The target was an acyl-CoA thioesterase from Burkholderiales, possibly a single domain of the protein. Its site consisted mainly of the C-terminal segment, together with a tryptophan on a nearby strand.

Target sequence: MNELTPSLSAEHRIEPGWRFGLTARVRWSDLDGFSHVSHRAHFIWFEDVRNAYLAELGFALVSADVPGPVVREVACSYERSLALDEAVVITARTEWFGRTSFAMNYAIWSRGLVARGSAICVWFHNRASSKTPLPVALCDGMTRDGAIRRIAAGSVSST

Starting minibinder, 75 residues: SDLEILSVTDLSGPDGIPLDPALVSVEVVPDPDTEPDDLTVKVTVDKELKDLPYVEIRFKKDGRKYLVWIRPKNQ

The predicted pose of the binder on its target:
């Protein structure tokens, strides 16, 4: 499921301002040797929700010969641990986009906030080994999600 | 033709510190290389900001929101 319903948001106490999410359960493979969720699991969930988000906007990652996201930076802030088989919702939104890059915010919810995340991604054609502009249709979708367009200053001066 | 500054933020440290919006002005300037739905702007900052390494400006123009990052210290 890729859209947040009111009942899902209420169940997990998801804050206003999130429109897109992915449900998951904590799996055995997510655990470390002490039966705690490994810190790497959150980054896998962020990648999963990013891919689902892009697919919902019409940009599924189906070939190495089309441009797609490459992560330049990624971060996670952990608020609470998770237990085996706990149900979670991973939410995603675009904060801003520029010509070839975009910034996403993520959160993980399980009856409250579990973690926050972010990524800066570049739209990149791997075969050409180059950045490419974000497609207009993708920028339009991100704008409908509330993202702000980042521009470069042509000049800066002081008084 | 409306341009409204929404926020000015000092991003020099790990936390953003709000600055007085009156300390900047943003002007749309003609640029034949500007892509659709994009803008080219001239940013003027007050001398009070001249030593800041990194500033974010969010603004609204013709119903659309934009942000721009500048490096006043590198002037």
């Amino acid at each position: 499921m890729n859209e947040l319903t009111p009942s899902l948001s209420a169940e997990h106490r998801i804050e206003p301002g999130w429109r897109f999410g992915l449900t998951a359960r904590v799996r055995w493979s997510d655990l470390d040797g002490f039966s705690h969720v490994s810190h790497r699991a959150h980054f896998i969930w962020f990648e999963d929700v990013r891919n689902a988000y892009l697919a919902e906007l019409g940009f599924a990652l189906v070939s190495a010969d089309v441009p797609g996201p490459v992560v330049r930076e990624v971060a996670c802030s952990y608020e609470r641990s998770l237990a085996l088989d706990e149900a979670v919702v991973i939410t995603a939104r675009t904060e801003w986009f520029g010509r070839t890059s975009f910034a996403m915010n993520y959160a993980i919810w399980s009856r409250g906030l579990v973690a926050r995340g972010s990524a800066i991604c570049v739209w990149f054609h791997n075969r050409a080994s180059s950045k490419t502009p974000l497609p207009v249709a993708l920028c339009d979708g991100m704008t409908r999600d509330g993202a702000i367009r980042r521009i470069a200053a042509g000049s800066v001066s002081s008084t | 033709s409306d341009l409204e500054i929404l926020s000015v933020t000092d991003l020099s440290g790990p936390d953003g510190i709000p600055l007085d919006p009156a300390l900047v002005s943003v002007e749309v300037v003609p640029d034949p290389d500007t892509e659709p739905d994009d803008l080219t702007v001239k940013v003027t900052v007050d001398k009070e900001l001249k030593d800041l390494p990194y500033v974010e400006i969010r603004f609204k123009k013709d119903g659309r929101k934009y942000l721009v990052w500048i490096r006043p210290k590198n002037q």

All structures and binding outcomes described here were computed, not measured.

At the start, Val41, Val43 and Val45 in binder strand 3 formed backbone hydrogen bonds along target Gly154 to Thr159. In binder strand 5, Leu67 paired with target Arg149 and Ile151, and both Leu67 and Trp69 lay against target Trp96. Each trial modified the best design so far, called the reference. Below, residues belong to the binder unless assigned to the target.

## Trial 1

Compared with the starting design, the binder carrying p.Gly16Pro + p.Pro21Ile + p.Asp37Glu + p.Thr40Lys showed a predicted gain in affinity and became the reference. Loop residue Glu37 kept the backbone hydrogen bond to target Arg149, added packing against it, and no longer sat near target Asp140. Relief of like-charge repulsion may have contributed, although this change was not isolated. The other three loop changes added no contacts.

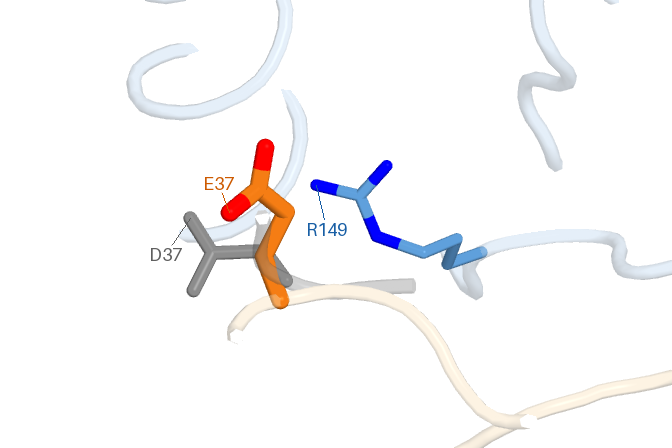
The p.Asp37Glu change beside target Arg149, with the old side chain gray, the new one orange and the target blue. Dashes in these pictures mark polar contacts in a single prediction; a bond that most other predictions lack is treated as absent in the text.

## Trial 2

The changes p.Glu37Leu + p.Lys42Phe + p.Leu67Met were predicted to make the binder looser than the reference. Phe42 gained contact with target Ser155 and Met67 with target Ile148, but position 37 let go of target Arg149, and Arg58 lost its salt bridge to target Glu95. The added packing apparently did not offset the losses.

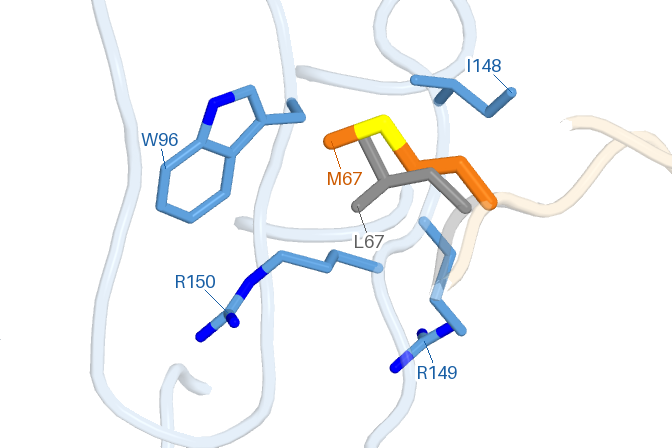
The p.Leu67Met change with target Trp96, Ile148, Arg149 and Arg150.

## Trial 3

For this binder, p.Leu39Glu + p.Lys42Ala + p.Arg58Ala hindered modelled binding. In strand 4, Arg58 had rested on target Ile148 and paired with target Glu95, whereas alanine reached neither. Glu39 also placed a charge near the nonpolar target Ile151. Either effect could have contributed.

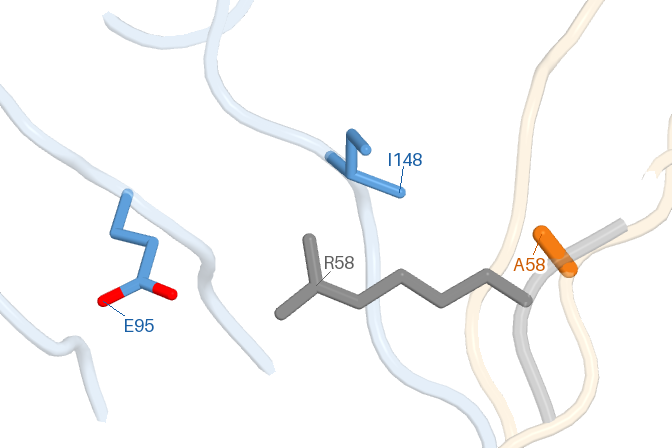
The p.Arg58Ala change with target Glu95 and Ile148.

## Trial 4

Against the reference, the binder carrying p.Lys50Gly + p.Tyr66Asn + p.Leu67Met showed a large loss of predicted affinity. Tyr66 in strand 5 had covered target Arg149 and Ile151, while asparagine offered only a hydrogen bond to the arginine, probably a poor exchange for the ring. Met67 again reached target Ile148, and Gly50 lost a marginal contact with target Ser158.

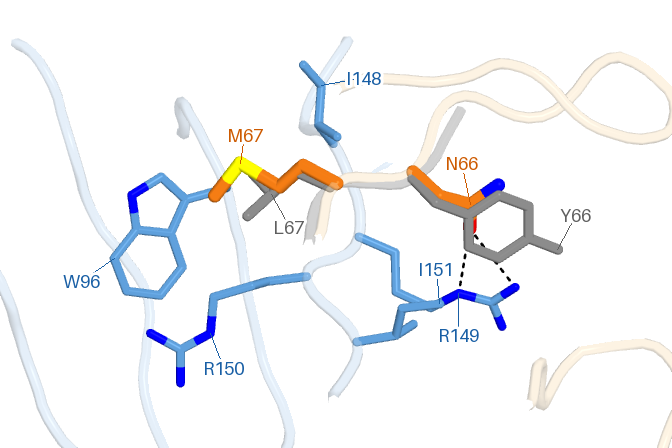
The p.Leu67Met + p.Tyr66Asn changes with target Trp96 and Ile148 to Ile151.

## Trial 5

The set p.Val43Ile + p.Lys65Gln + p.Gln75Leu was expected to give a looser binder than the reference. Ile43 added packing on target Ala153, Leu75 extended its contacts from target Val156 to Ser158, and Gln65 stayed on target Ile148. Thr44 lost its hydrogen bond to target Ser157, but the contacts otherwise left the result unexplained.

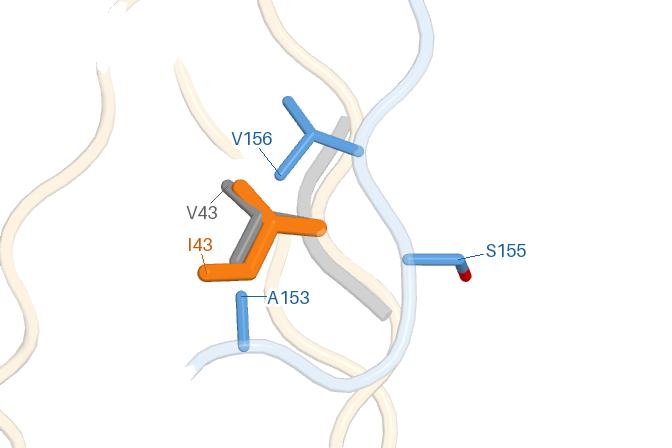
The p.Val43Ile change with target Ala153, Ser155 and Val156.

## Trial 6

Together, p.Val45Asn + p.Asp46Thr + p.Val68Glu severely hindered predicted binding, and the binder could not be placed reliably. Val68 had sat against target Ile151, Ala152 and Ala153, a nonpolar patch likely to disfavor a carboxylate. Replacing Val45, which had paired with target Ser157 and Thr159, may also have weakened strand 3.

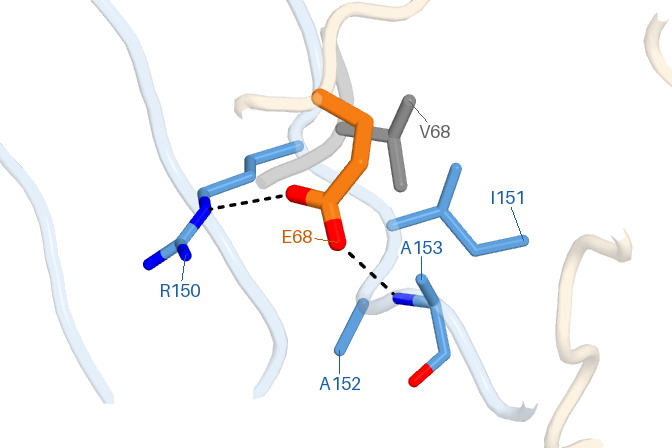
The p.Val68Glu change with target Arg150 to Ala153.

## Trial 7

Relative to the reference, the binder carrying p.Leu39Ala + p.Lys50Phe + p.Leu67Tyr + p.Gln75Phe showed a large drop in computed affinity. Phe50 gained packing along target Val156 to Ser158, Tyr67 added target Ile148, and Phe75 moved from target Val156 to target Glu73, Ile120 and Arg150. Meanwhile, Glu37 released target Arg149, and Val45 came off target Ser158. The aromatic rings may have been accommodated at the expense of the existing fit.

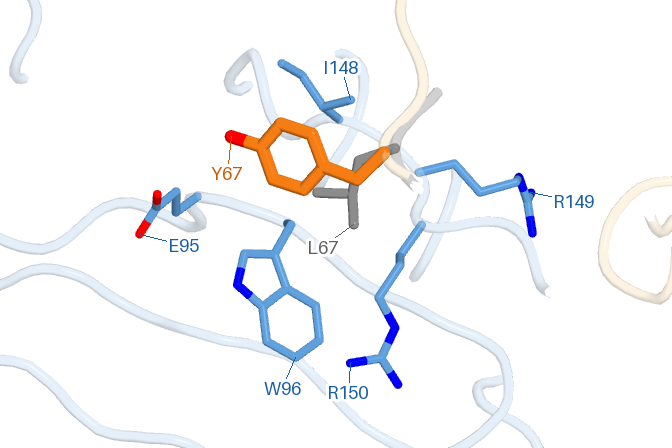
The p.Leu67Tyr change with target Glu95, Trp96 and Ile148 to Arg150.

## Trial 8

The changes p.Lys40Leu + p.Val43Arg + p.Leu67Phe were predicted to make the binder far looser than the reference. Val43 had formed backbone hydrogen bonds with target Ser155 and Ser157. Arginine only grazed them, and Val45 also lost its bond to target Ser157. Beta-branched valine favors strands, so its removal plausibly disrupted the pairing, despite extra packing by Leu40 and Phe67.

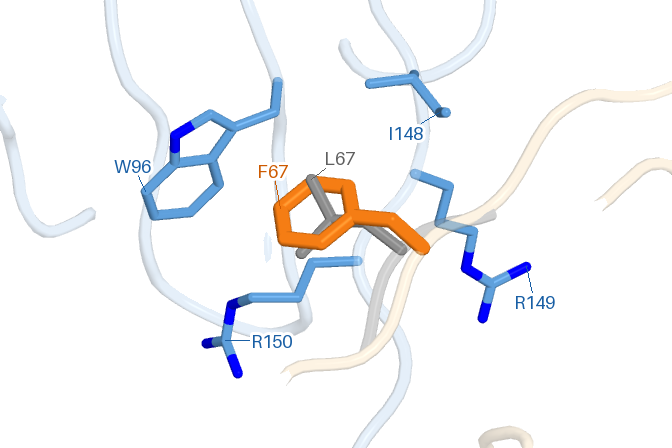
The p.Leu67Phe change with target Trp96 and Ile148 to Arg150.

## Trial 9

For this binder, p.Val45Asn + p.Arg58Val + p.Leu67Gln strongly hindered modelled binding. Asn45 and Gln67 preserved their backbone pairing, but both position 67 and Trp69 lost contact with target Trp96. Val58 lacked the salt bridge and scarcely reached target Ile148. Backbone pairing thus appeared insufficient without the adjoining nonpolar packing.

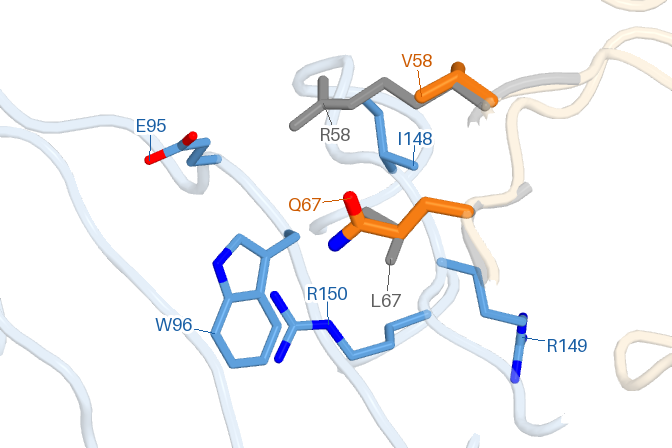
The p.Leu67Gln + p.Arg58Val changes with target Glu95, Trp96 and Ile148 to Arg150.

## Trial 10

Compared with the reference, the binder carrying p.Lys42Gln + p.Arg58His + p.Trp69Ser + p.Ile70Lys showed a large loss of predicted affinity. The broad indole of Trp69 had lain against target Trp96 and Arg150. Serine reached neither, and Leu67 also left target Trp96, so loss of this cluster was a plausible cause. His58 kept target Ile148 without the salt bridge, and Lys70 remained on target Val156.

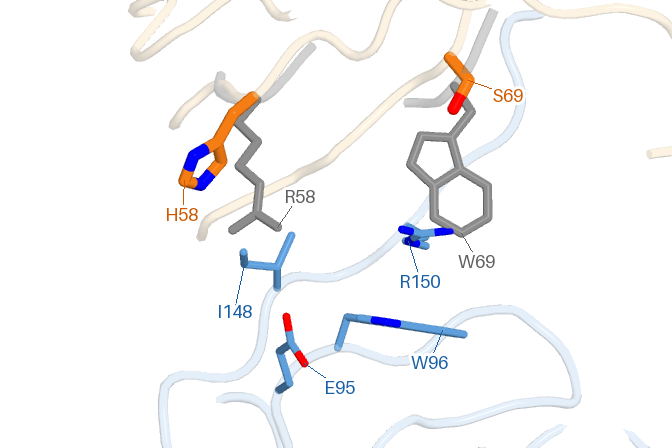
The p.Trp69Ser + p.Arg58His changes with target Glu95, Trp96, Ile148 and Arg150.

## Trial 11

The set p.Val29Leu + p.Tyr54Lys + p.Arg58Lys was predicted to give a tighter binder and became the reference. Lys58 retained packing on target Ile148 but not the salt bridge to target Glu95, suggesting that a long, positive side chain could serve without that bond. In the loops, Leu29 brushed target Gly154, and Lys54 made no lasting contact. These contacts did not account for the gain.

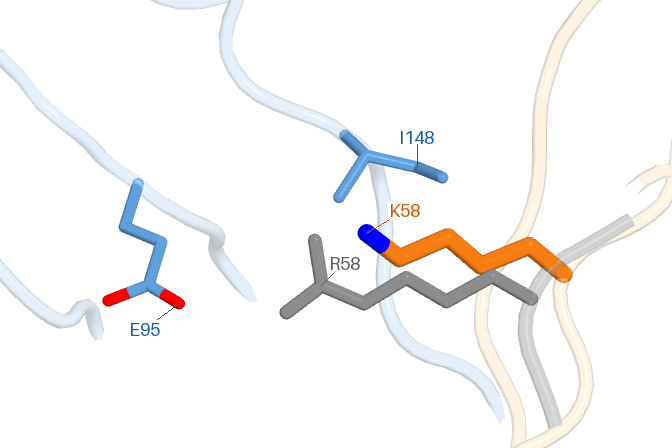
The p.Arg58Lys change with target Glu95 and Ile148.

## Trial 12

In combination, p.Val41Ile + p.Leu67Ser + p.Val68Thr hindered computed binding. Ser67 kept its backbone bonds but lost leucine's packing on target Ile148 and Arg150, and Trp69 separated from target Trp96. Thr68 traded packing on target Ala152 and Ala153 for hydrogen bonds to the target backbone. Although Ile41 gained target Ala153, a more polar strand 5 seemed to suit this surface less well.

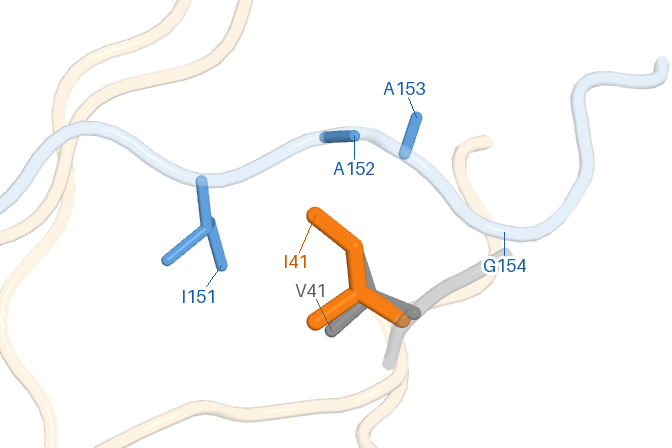
The p.Val41Ile change with target Ile151 to Gly154.

## Trial 13

Against the reference, the binder carrying p.Val41Trp + p.Lys58Val + p.Val68Trp + p.Ile70Trp showed a steep fall in predicted affinity, with no dependable bound arrangement. Val41 and Val68 had both met target Ile151, and Ile70 had met target Val156. Three tryptophans probably overcrowded this region, while the shorter Val58 may have lost its reach to target Ile148.

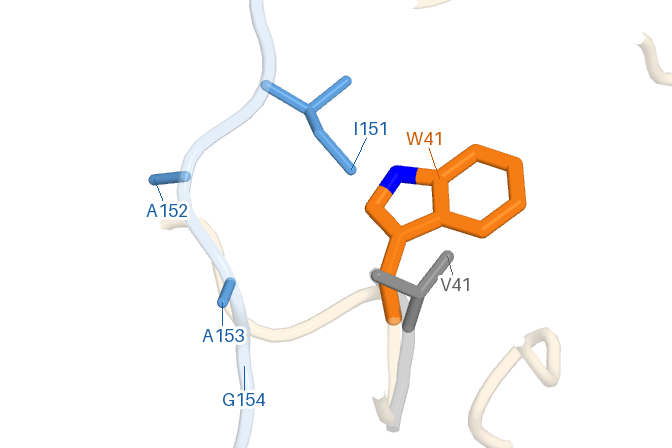
The p.Val41Trp change with target Ile151 to Gly154.

## Trial 14

The changes p.Glu4Arg + p.Val24Ala + p.Pro30Gly were expected to make the binder tighter and were carried into the reference. These positions, in strand 1, strand 2 and a loop respectively, had no persistent target contact before or after. An indirect effect on the binder's shape or charge was possible, but the contacts offered no explanation.

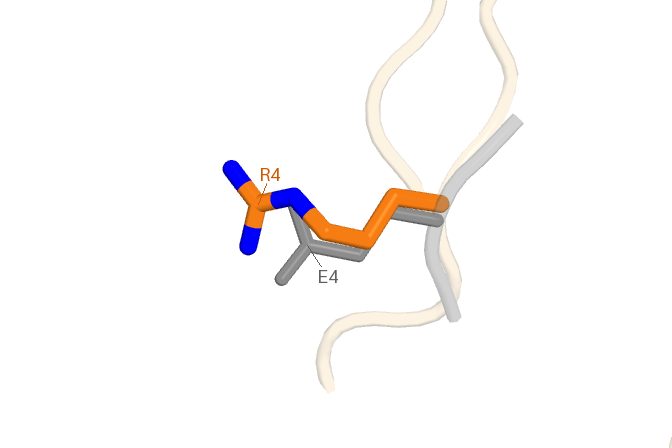
The p.Glu4Arg change, with no target residue near enough to be drawn.

## Trial 15

For this binder, p.Leu29Asn + p.Leu39Phe + p.Lys65Arg + p.Leu67Phe hindered predicted binding. Arg65 added a hydrogen bond to the backbone of target Gly146, and Phe67 added packing on target Arg149, but position 29 lost target Gly154. Phe39 stayed on target Ile151 while Phe59 and Val68 left it, suggesting that the larger rings displaced neighboring contacts.

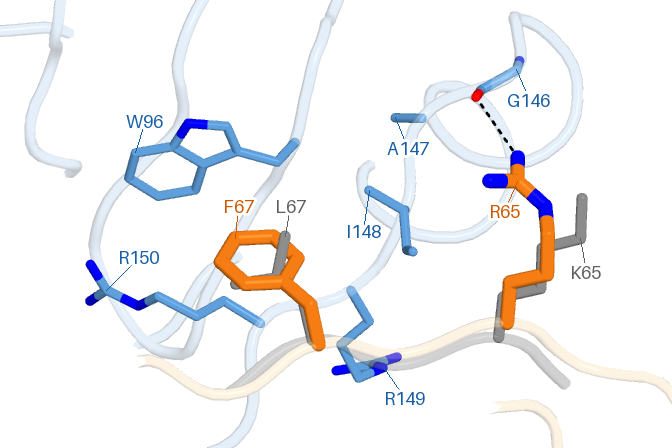
The p.Leu67Phe + p.Lys65Arg changes with target Trp96 and Gly146 to Arg150.

## Trial 16

Relative to the reference, the binder carrying p.Glu37Gly + p.Lys40Glu + p.Lys42Tyr showed a loss of modelled affinity. Positions 37 and 40 gave up faint contacts with target Arg149 and Ala152, respectively, and Tyr42 only skimmed target Ser155. Leu39 and Val68 also left target Ile151, and Leu29 left target Gly154, possibly because the loop before strand 3 shifted.

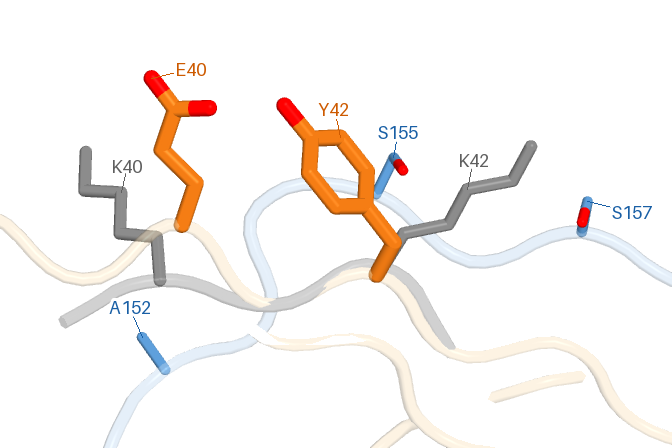
The p.Lys42Tyr + p.Lys40Glu changes with target Ala152, Ser155 and Ser157.

## Trial 17

The set p.Thr44His + p.Lys58Asp + p.Tyr66Thr was predicted to make the binder far looser than the reference, and its position on the target was uncertain. Thr44 had hydrogen-bonded to target Ser157, Lys58 had lain on target Ile148, and Tyr66 had covered target Arg149 and Ile151. All of these contacts were at risk, and Asp58 may also have repelled target Glu95.

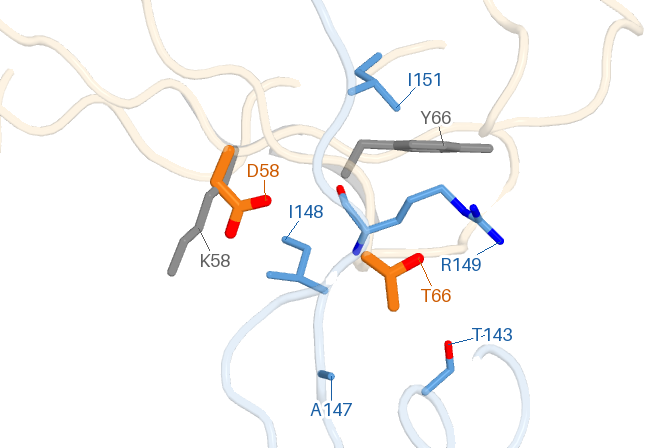
The p.Tyr66Thr + p.Lys58Asp changes laid onto the reference pose, with target Thr143, Ala147, Ile148, Arg149 and Ile151.

## Final design and target preferences

The best design came from trial 14 and combined the changes of trials 1, 11 and 14. It was predicted to bind far better than the start, with a confidently modelled interface.

Final sequence: SDLRILSVTDLSGPDPIPLDIALASVEVLGDPDTEPEDLKVKVTVDKELKDLPKVEIKFKKDGRKYLVWIRPKNQ

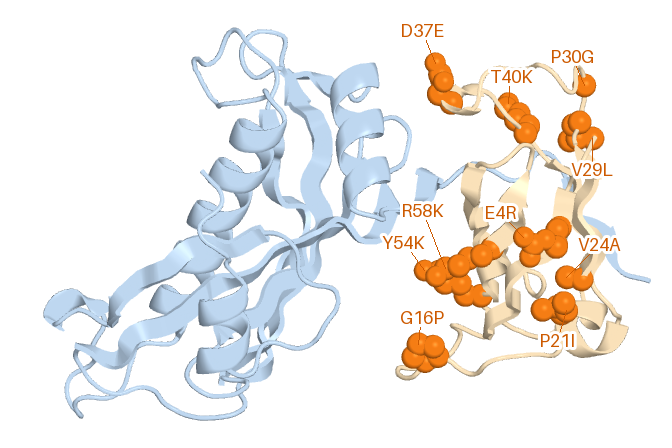
The final complex, with the target pale blue, the binder pale orange and side chains that differ from the start as orange spheres.

The predictions favored a binder that paired two strands with the target's C-terminal segment. In strand 3, they favored beta-branched Val41, Val43 and Val45 for backbone pairing, with Thr44 hydrogen-bonding to target Ser157. In strand 5, they favored aromatic Tyr66 over target Arg149 and Ile151, Leu67 and Trp69 against target Trp96 and Arg150, and aliphatic Val68 and Ile70 on target Ile151 and Val156, respectively. Position 58 did best with a long, positive side chain reaching target Ile148.

The predictions disfavored sets that put polar residues at positions 66 to 70, new aromatic rings at 41, 67, 68 or 70, arginine at 43, or short or acidic residues at 58. Because changes always came in groups, these preferences remained inferences. Extra contacts often accompanied weaker predicted binding, and every retained set left strands 3 and 5 unchanged.